The target was the endoribonuclease YbeY from Candidatus Woykebacteria.

Target sequence: MNYKVVAYVEPHYPIKKSVLVVAAEATLSAENVKGKVSLVISVIGDRKMRELNKKYLNLDKPTDVLSFAYSLDTGKPKTFVTPPSSYLNLGDILISYPQLLDRAAKEDIMVDDMARILVIHGVLHLLGFDHENPHDAAEMERLEDTIFSKTTS

Starting minibinder sequence: NKEEERELEALKLLLMLRIEQIAEQIDEEAGERLIKIFEKMVDSMSIEELKELLSEVLDKYMN

The predicted pose of the binder on its target:
């Protein structure tokens, strides 16, 4: 098994970890990610999300998903002291359950399906996909839709 | 610079979140000690050290 995806869900939120893990694995597989990679998904509340969003992006508000990418340190040599890791850590995906729930309601989408959508989006960001311009955003959205359809069938 | 300062502080919060999640899965006294150890450690850590530790925490405590 080349992928190590770990999910944490704060105790009060009724999202199954498997929904998150399967969506992340499907995204990695669809992008033909090879080798041993790892990532963590955490489902948290608005207080922690707001704090992270403020510190990381200087935006004092909660958001539905936030990604921290560590693994694409291309051009930076590894330190000589550390033994080789068995897994390359891609980073962390943080999801606010209250924001997820609100967005699912507004878009009339099942909560589990919204969670899948946010995880797919987050993993693509960890892999270096970007949506700053309309062309890249449209391409990323089509890829997300393709991956999503595979997780529900 | 300011971007590095923001990243440093965000990574510290992220690490402490991860440690709290692990602490909930182990013996209460051991979990409290783990949190206290990392609370003292993170203030002196660099961005690269925090990223490496986040990787190691995943490998050692989440397997």
């Amino acid at each position: 098994m080349n992928y190590k995806v770990v999910a944490y869900v704060e105790p009060h939120y009724p999202i199954k970890k498997s929904v998150l893990v399967v969506a992340a694995e499907a995204t990695l597989s669809a992008e033909n990610v090879k080798g041993k990679v790892s990532l963590v998904i955490s489902v948290i509340g608005d207080r922690k999300m707001r704090e992270l969003n403020k510190k990381y992006l200087n935006l004092d508000k909660p958001t539905d998903v936030l990604s921290f990418a560590y693994s694409l340190d291309t051009g930076k040599p590894k330190t000589f002291v550390t033994p080789p890791s068995s897994y390359l850590n891609l980073g962390d995906i943080l999801i606010s359950y209250p924001q997820l729930l609100d967005r699912a309601a507004k878009e009339d989408i099942m909560v589990d399906d919204m969670a899948r959508i946010l995880v797919i989006h987050g993993v693509l960001h960890l892999l270096g996909f970007d949506h700053e311009n309309p062309h890249d955003a449209a391409e990323m959205e089509r890829l997300e839709d393709t991956i999503f359809s595979k997780t529900t069938s | 610079n300011k971007e590095e300062e923001r990243e440093l502080e965000a990574l510290k919060l992220l690490l402490m979140l991860r440690i709290e999640q692990i602490a909930e899965q182990i013996d209460e006294e051991a979990g409290e000690r783990l949190i206290k150890i990392f609370e003292k450690m993170v203030d002196s850590m660099s961005i690269e050290e925090l990223k490496e530790l986040l990787s190691e925490v995943l490998d050692k405590y989440m397997n």

All structures and binding outcomes described here were predicted from modelled interfaces, not measured.

The first step introduced L13→E and E52→Q into the binder and gave no shift in predicted binding. Neither version could be placed reliably on the target, so there were no contacts to compare, and the starting design remained the incumbent.

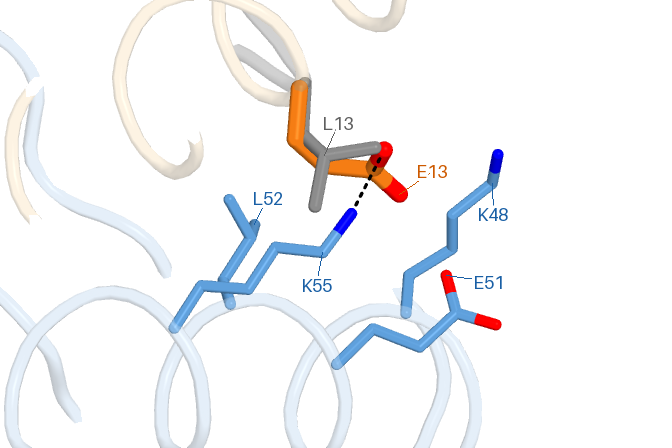
L13→E near target K48, E51, L52 and K55, with the old side chain in gray, the new in orange and target residues in blue. Each close-up shows one of several predicted models, with close polar atoms joined by dashes; some don't hold up in repeat predictions, and the text doesn't count them.

The variant with L17→I, E24→W and D59→E was expected to bind more tightly, and became the incumbent. A credible complex emerged, with the binder's first helix resting I17 against target K48 and L52, and W24 against target E10 and P11. Binder E59 found no lasting partner. Isoleucine plausibly suited the nonpolar surface of a leucine and a lysine stem, although no edit was tested alone.

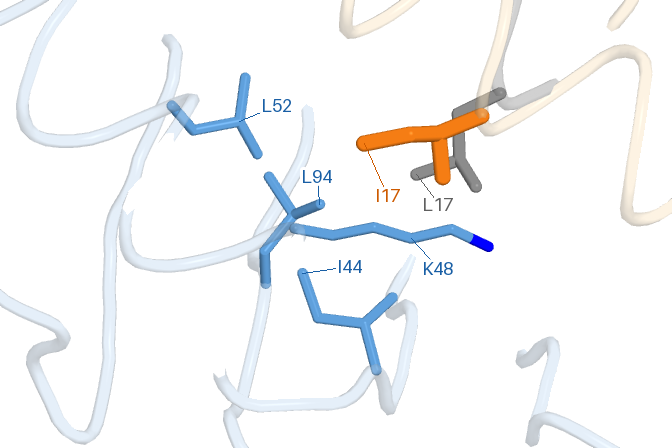
L17→I with target I44, K48, L52 and L94.

R6→E with W24→I likely disfavored complex formation, and both were discarded. Binder R6 had grazed target K55, Y56 and N58, while W24 had covered target E10 and P11. The variant had no reliable placement, which could have reflected either the charge reversal or the smaller side chain at 24.

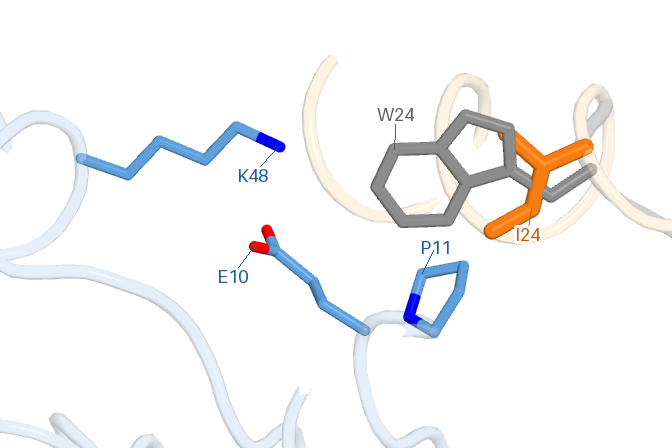
W24→I with target E10, P11 and K48.

Against the incumbent, L11→V, Q21→E and Q25→A were predicted to make a poorer binder and were rejected. No dependable complex remained. Binder L11 and Q25 had made only glancing contacts, but Q21 had lain against target Y8 and hydrogen-bonded to target S42. Glutamate lacks the amide's hydrogen-bond donor and may have been costly to bury there.

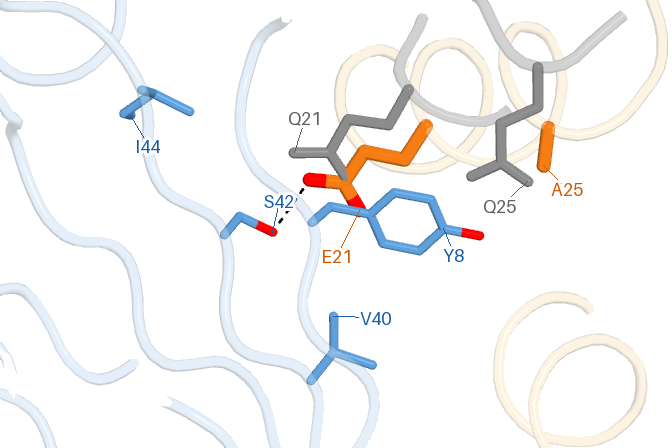
Q21→E and Q25→A with target Y8, V40, S42 and I44.

Checked in silico, E52→P, L54→V and L58→I looked like a downgrade and were dropped. In the binder's third helix, L54 had met target Y70, and L58 had met target V6 and V40. The variant could not be docked with confidence. Although binder E52 had no stable contact, a proline there could have distorted the helix carrying both leucines.

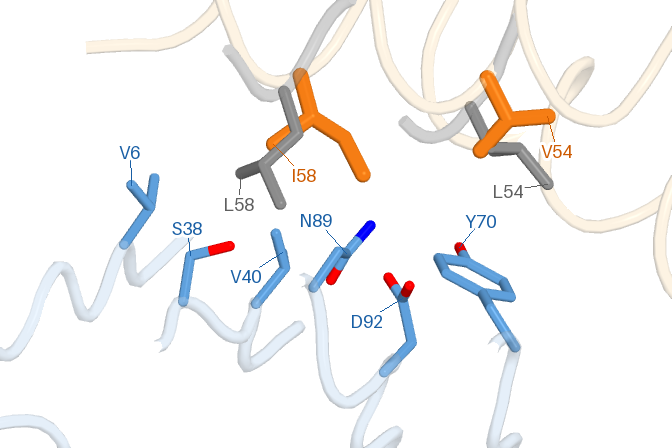
L58→I and L54→V with target V6, S38, V40, Y70, N89 and D92.

In the next prediction, I19→M and M41→K made binding stronger, and both were carried forward. Neither position engaged the target consistently before or after, so the contacts did not explain the gain.

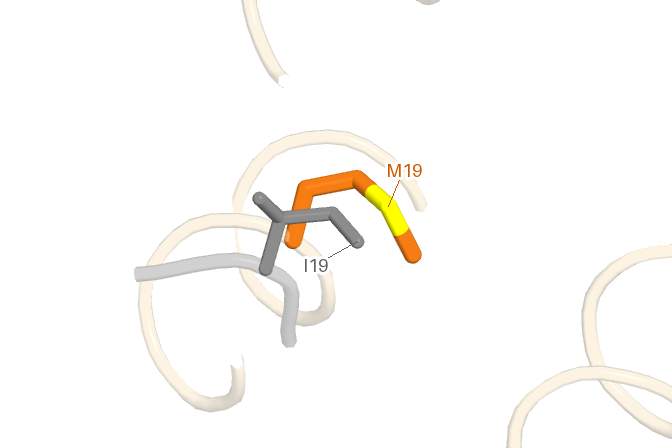
I19→M, with no target residue close enough to be drawn.

Introducing L14→K, W24→R and L58→N brought a large decline in predicted binding, and the incumbent stood. Binder L14 had nestled among target F68, D92 and L94, W24 against target E10, and L58 against target V6 and V40. No convincing complex survived. Placing charged or polar groups at the two largely hydrophobic leucine sites was a likely cause.

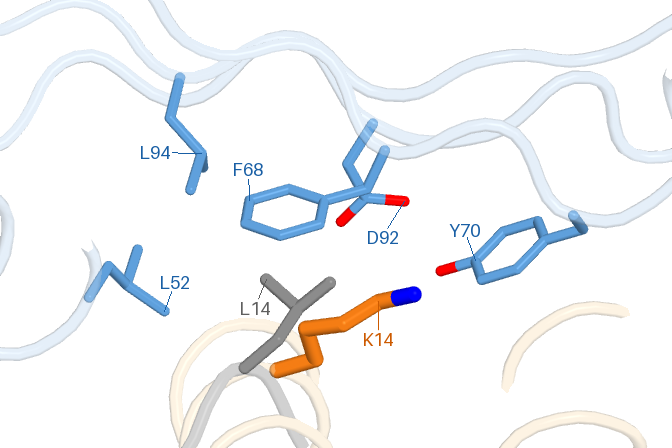
L14→K with target L52, F68, Y70, D92 and L94.

The E7→K, R18→N and Q25→N variant was expected to bind more weakly and was set aside. Binder E7 had leaned on target Y56, whereas K7 merely brushed target K55. Binder R18 had contacted target V40 and formed a salt bridge with target D92; the short, neutral N18 kept only a hydrogen bond to D92. Binder N25 lost touch with target Y8. A new backbone hydrogen bond from binder L58 to target K4 apparently did not compensate.

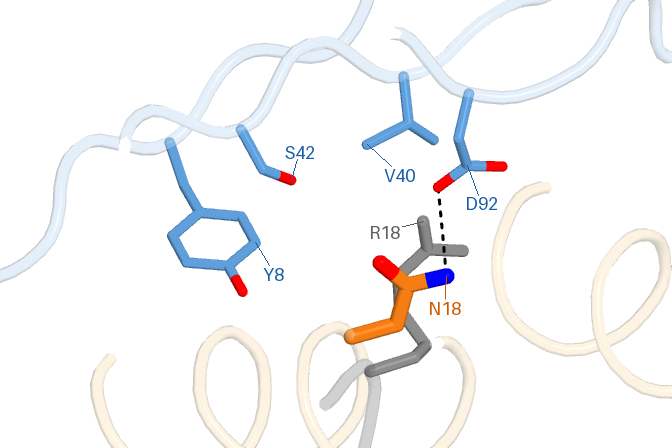
R18→N with target Y8, V40, S42 and D92.

A10→W with Q25→Y likely disfavored complex formation strongly, and neither was kept. Binder A10 had fitted against target K55, Y56 and F68, and Q25 against target Y8. The variant lacked a trustworthy pose, perhaps because a site so closely surrounding a methyl group had no room for tryptophan.

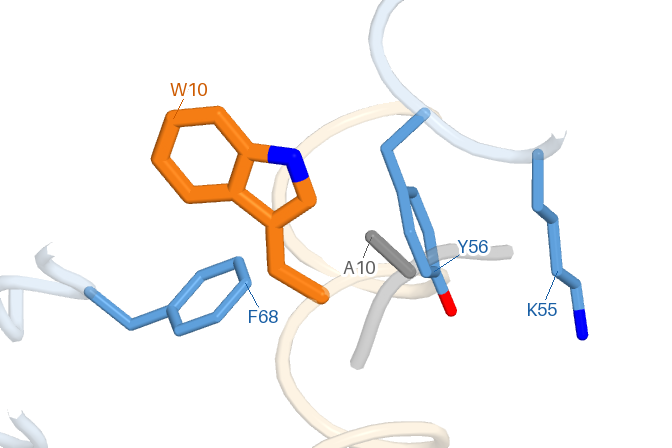
A10→W with target K55, Y56 and F68.

L54→M and L58→I were predicted to leave binding about the same, so the incumbent stayed. Binder M54 still met target Y70, while I58 kept target V40, exchanged V6 for K4 and hydrogen-bonded to K4 through its backbone. Elsewhere, gains that included binder L11 reaching target Y70 came with binder E9 losing target K55. This tolerance of I58 suggested that P52 or V54 had caused the fifth step's decline.

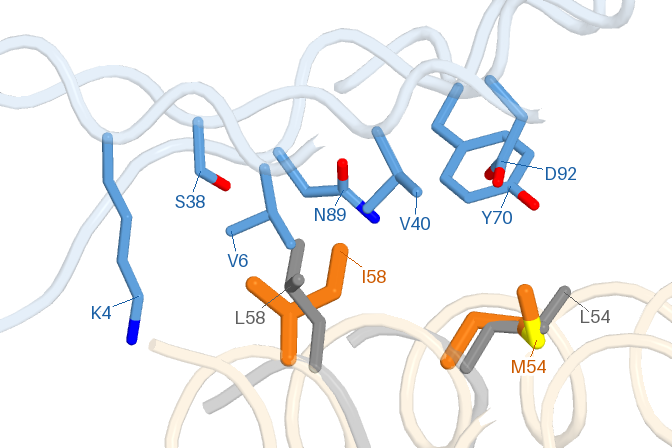
L58→I and L54→M with target K4, V6, S38, V40, Y70, N89 and D92.

Checked in silico, E9→D and L54→K looked like a severe downgrade and were discarded. Binder E9 had lain along target K55, and L54 against target Y70, but the variant had no reliable pose. Since methionine had served at 54, the ring of Y70 may have needed an uncharged partner, though the shorter D9 could also have contributed.

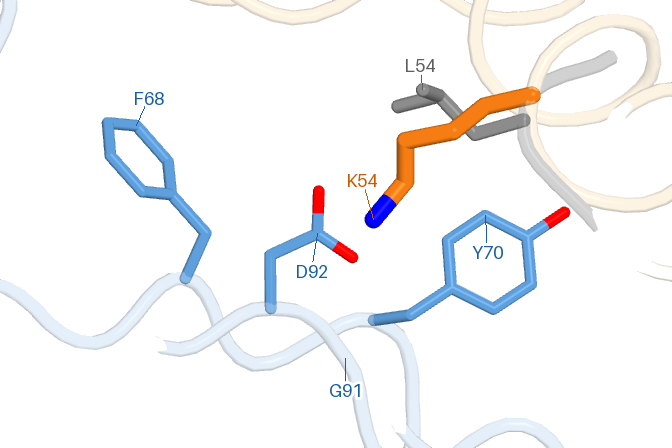
L54→K with target F68, Y70, G91 and D92.

With N1→S and W24→E, predicted binding became stronger, giving a new incumbent. Binder position 1 had no steady contact either way, and the restored E24 gave up the tryptophan's contact with target E10. Meanwhile, binder L58 gained target S38 and L39 and a backbone hydrogen bond to target K4, hinting at a small repositioning. W24 was therefore dispensable, which cast suspicion on R6→E in the third step.

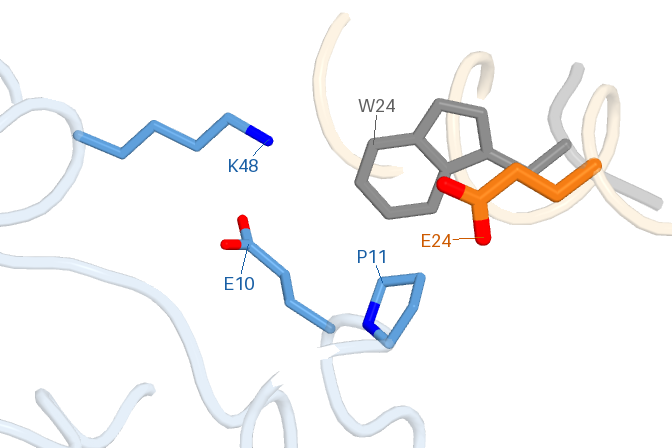
W24→E with target E10, P11 and K48.

Introducing L8→A, I35→K and V42→A improved predicted binding, and all were retained. None of these positions had a lasting target contact before or after. Binder L58 even lost target S38 and L39, and binder E59 lost a backbone hydrogen bond to target K4, so the contacts left the improvement unexplained.

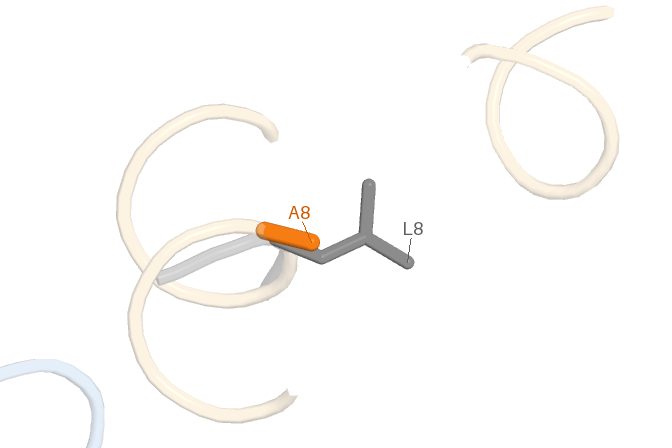
L8→A, with no target residue near enough to be shown.

The Q25→N and I47→P variant was expected to bind about as tightly as the incumbent and was not adopted. Binder Q25 had hydrogen-bonded to the backbone of target V9, whereas the shorter N25 only skimmed target Y8. Position 47 stayed out of contact, and binder M62 gained target Y8 and V40, possibly offsetting the loss. The eighth step's decline thus seemed more attributable to K7 or N18.

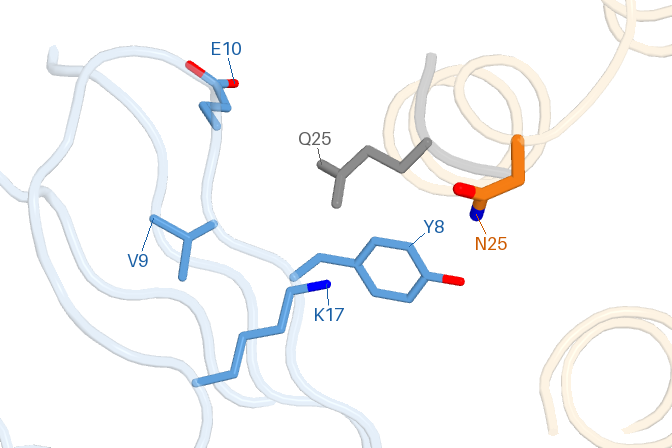
Q25→N with target Y8, V9, E10 and K17.

L15→V, M16→Q and E28→K likely favored complex formation, and this variant became the incumbent. Neither the old nor the new side chains engaged the target steadily. Any benefit was presumably indirect, perhaps through the binder's fold or surface polarity.

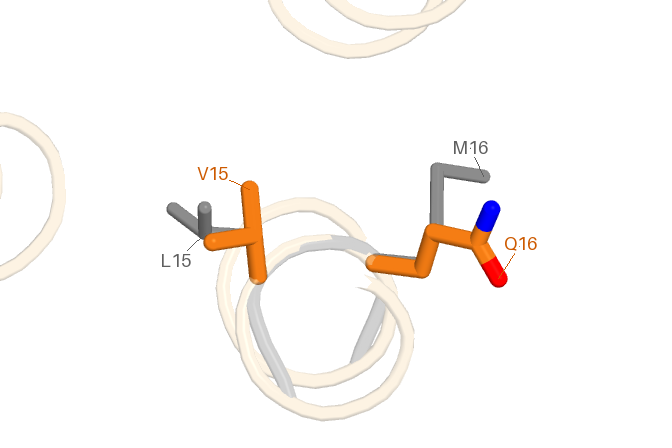
L15→V and M16→Q, with no target residue within drawing range.

Against the incumbent, L13→Q, L14→F and R18→H were predicted to make a far poorer binder and were rejected. Binder L13 had rested on target E51, L52 and K55, and L14 on target F68, D92 and L94. Binder R18 had spanned target Y8 and V40 while pairing with D92. Added polarity at 13, bulk at 14 and lost reach and charge at 18 could each explain why no credible complex formed.

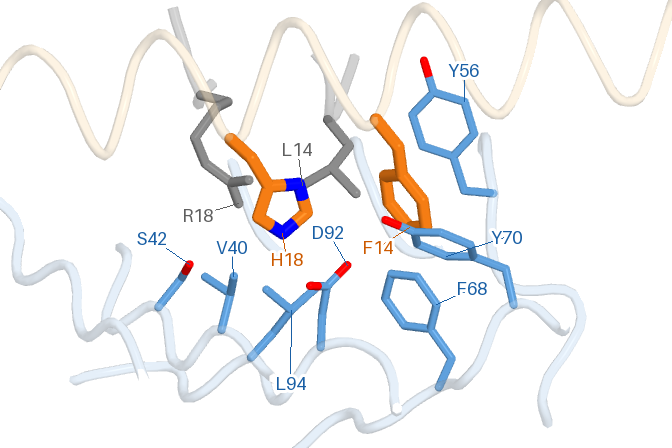
L14→F and R18→H with target V40, S42, Y56, F68, Y70, D92 and L94.

Checked in silico, L11→D and E59→N looked like a large downgrade and were dropped. Binder L11 had contacted target F68, and E59 target S86, but the variant could not be placed confidently. A carboxylate beside the phenylalanine ring seemed the likelier liability, although the edits were not separated.

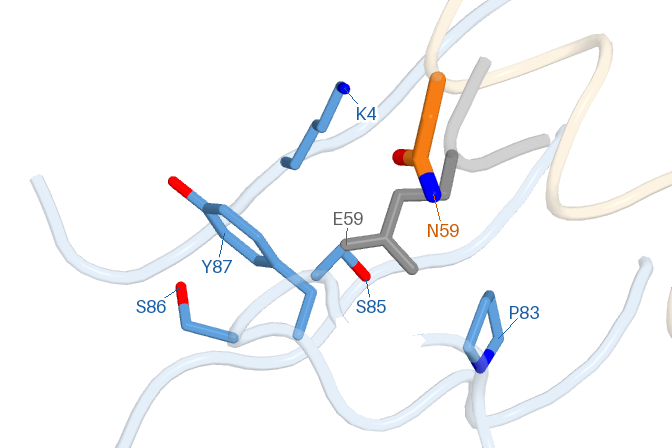
E59→N with target K4, P83, S85, S86 and Y87.

The best design overall came from the fifteenth step. It had a confidently modelled interface and was predicted to bind far better than the start.

Final sequence: SKEEEREAEALKLLVQIRMEQIAEQIDKEAGERLKKIFEKKADSMSIEELKELLSEVLEKYMN

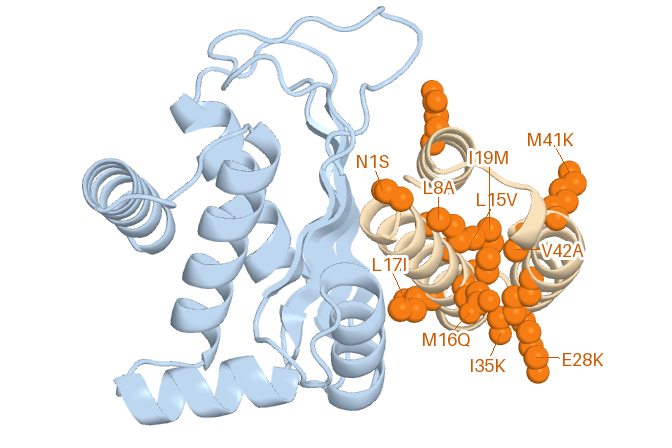
The final complex, with the target in pale blue, the binder in pale orange and side chains differing from the start as orange spheres.

The predictions favored a binder whose first helix carried most of the interface. That helix offered a small A10 to target K55, Y56 and F68, and aliphatic L11, L13, L14 and I17 to the surface around target L52, F68 and L94. Long polar side chains bordered these: binder R18 and E20 formed salt bridges with target D92 and K48, respectively, and binder Q21 hydrogen-bonded to target S42. The third helix added leucine or methionine at 54 against target Y70, and leucine or isoleucine at 58 against target V40.

The models disfavored variants with bulk at binder position 10 or 14, charged or polar groups at the nonpolar sites, shorter replacements for R18, charge reversals at 6 or 7, or proline within the third helix at 52. Each of these came with other edits, so the individual attributions remained inferences. Once a complex had emerged, predicted gains came from preserving the central contacts while editing peripheral or noncontacting positions, mostly toward smaller or more polar side chains.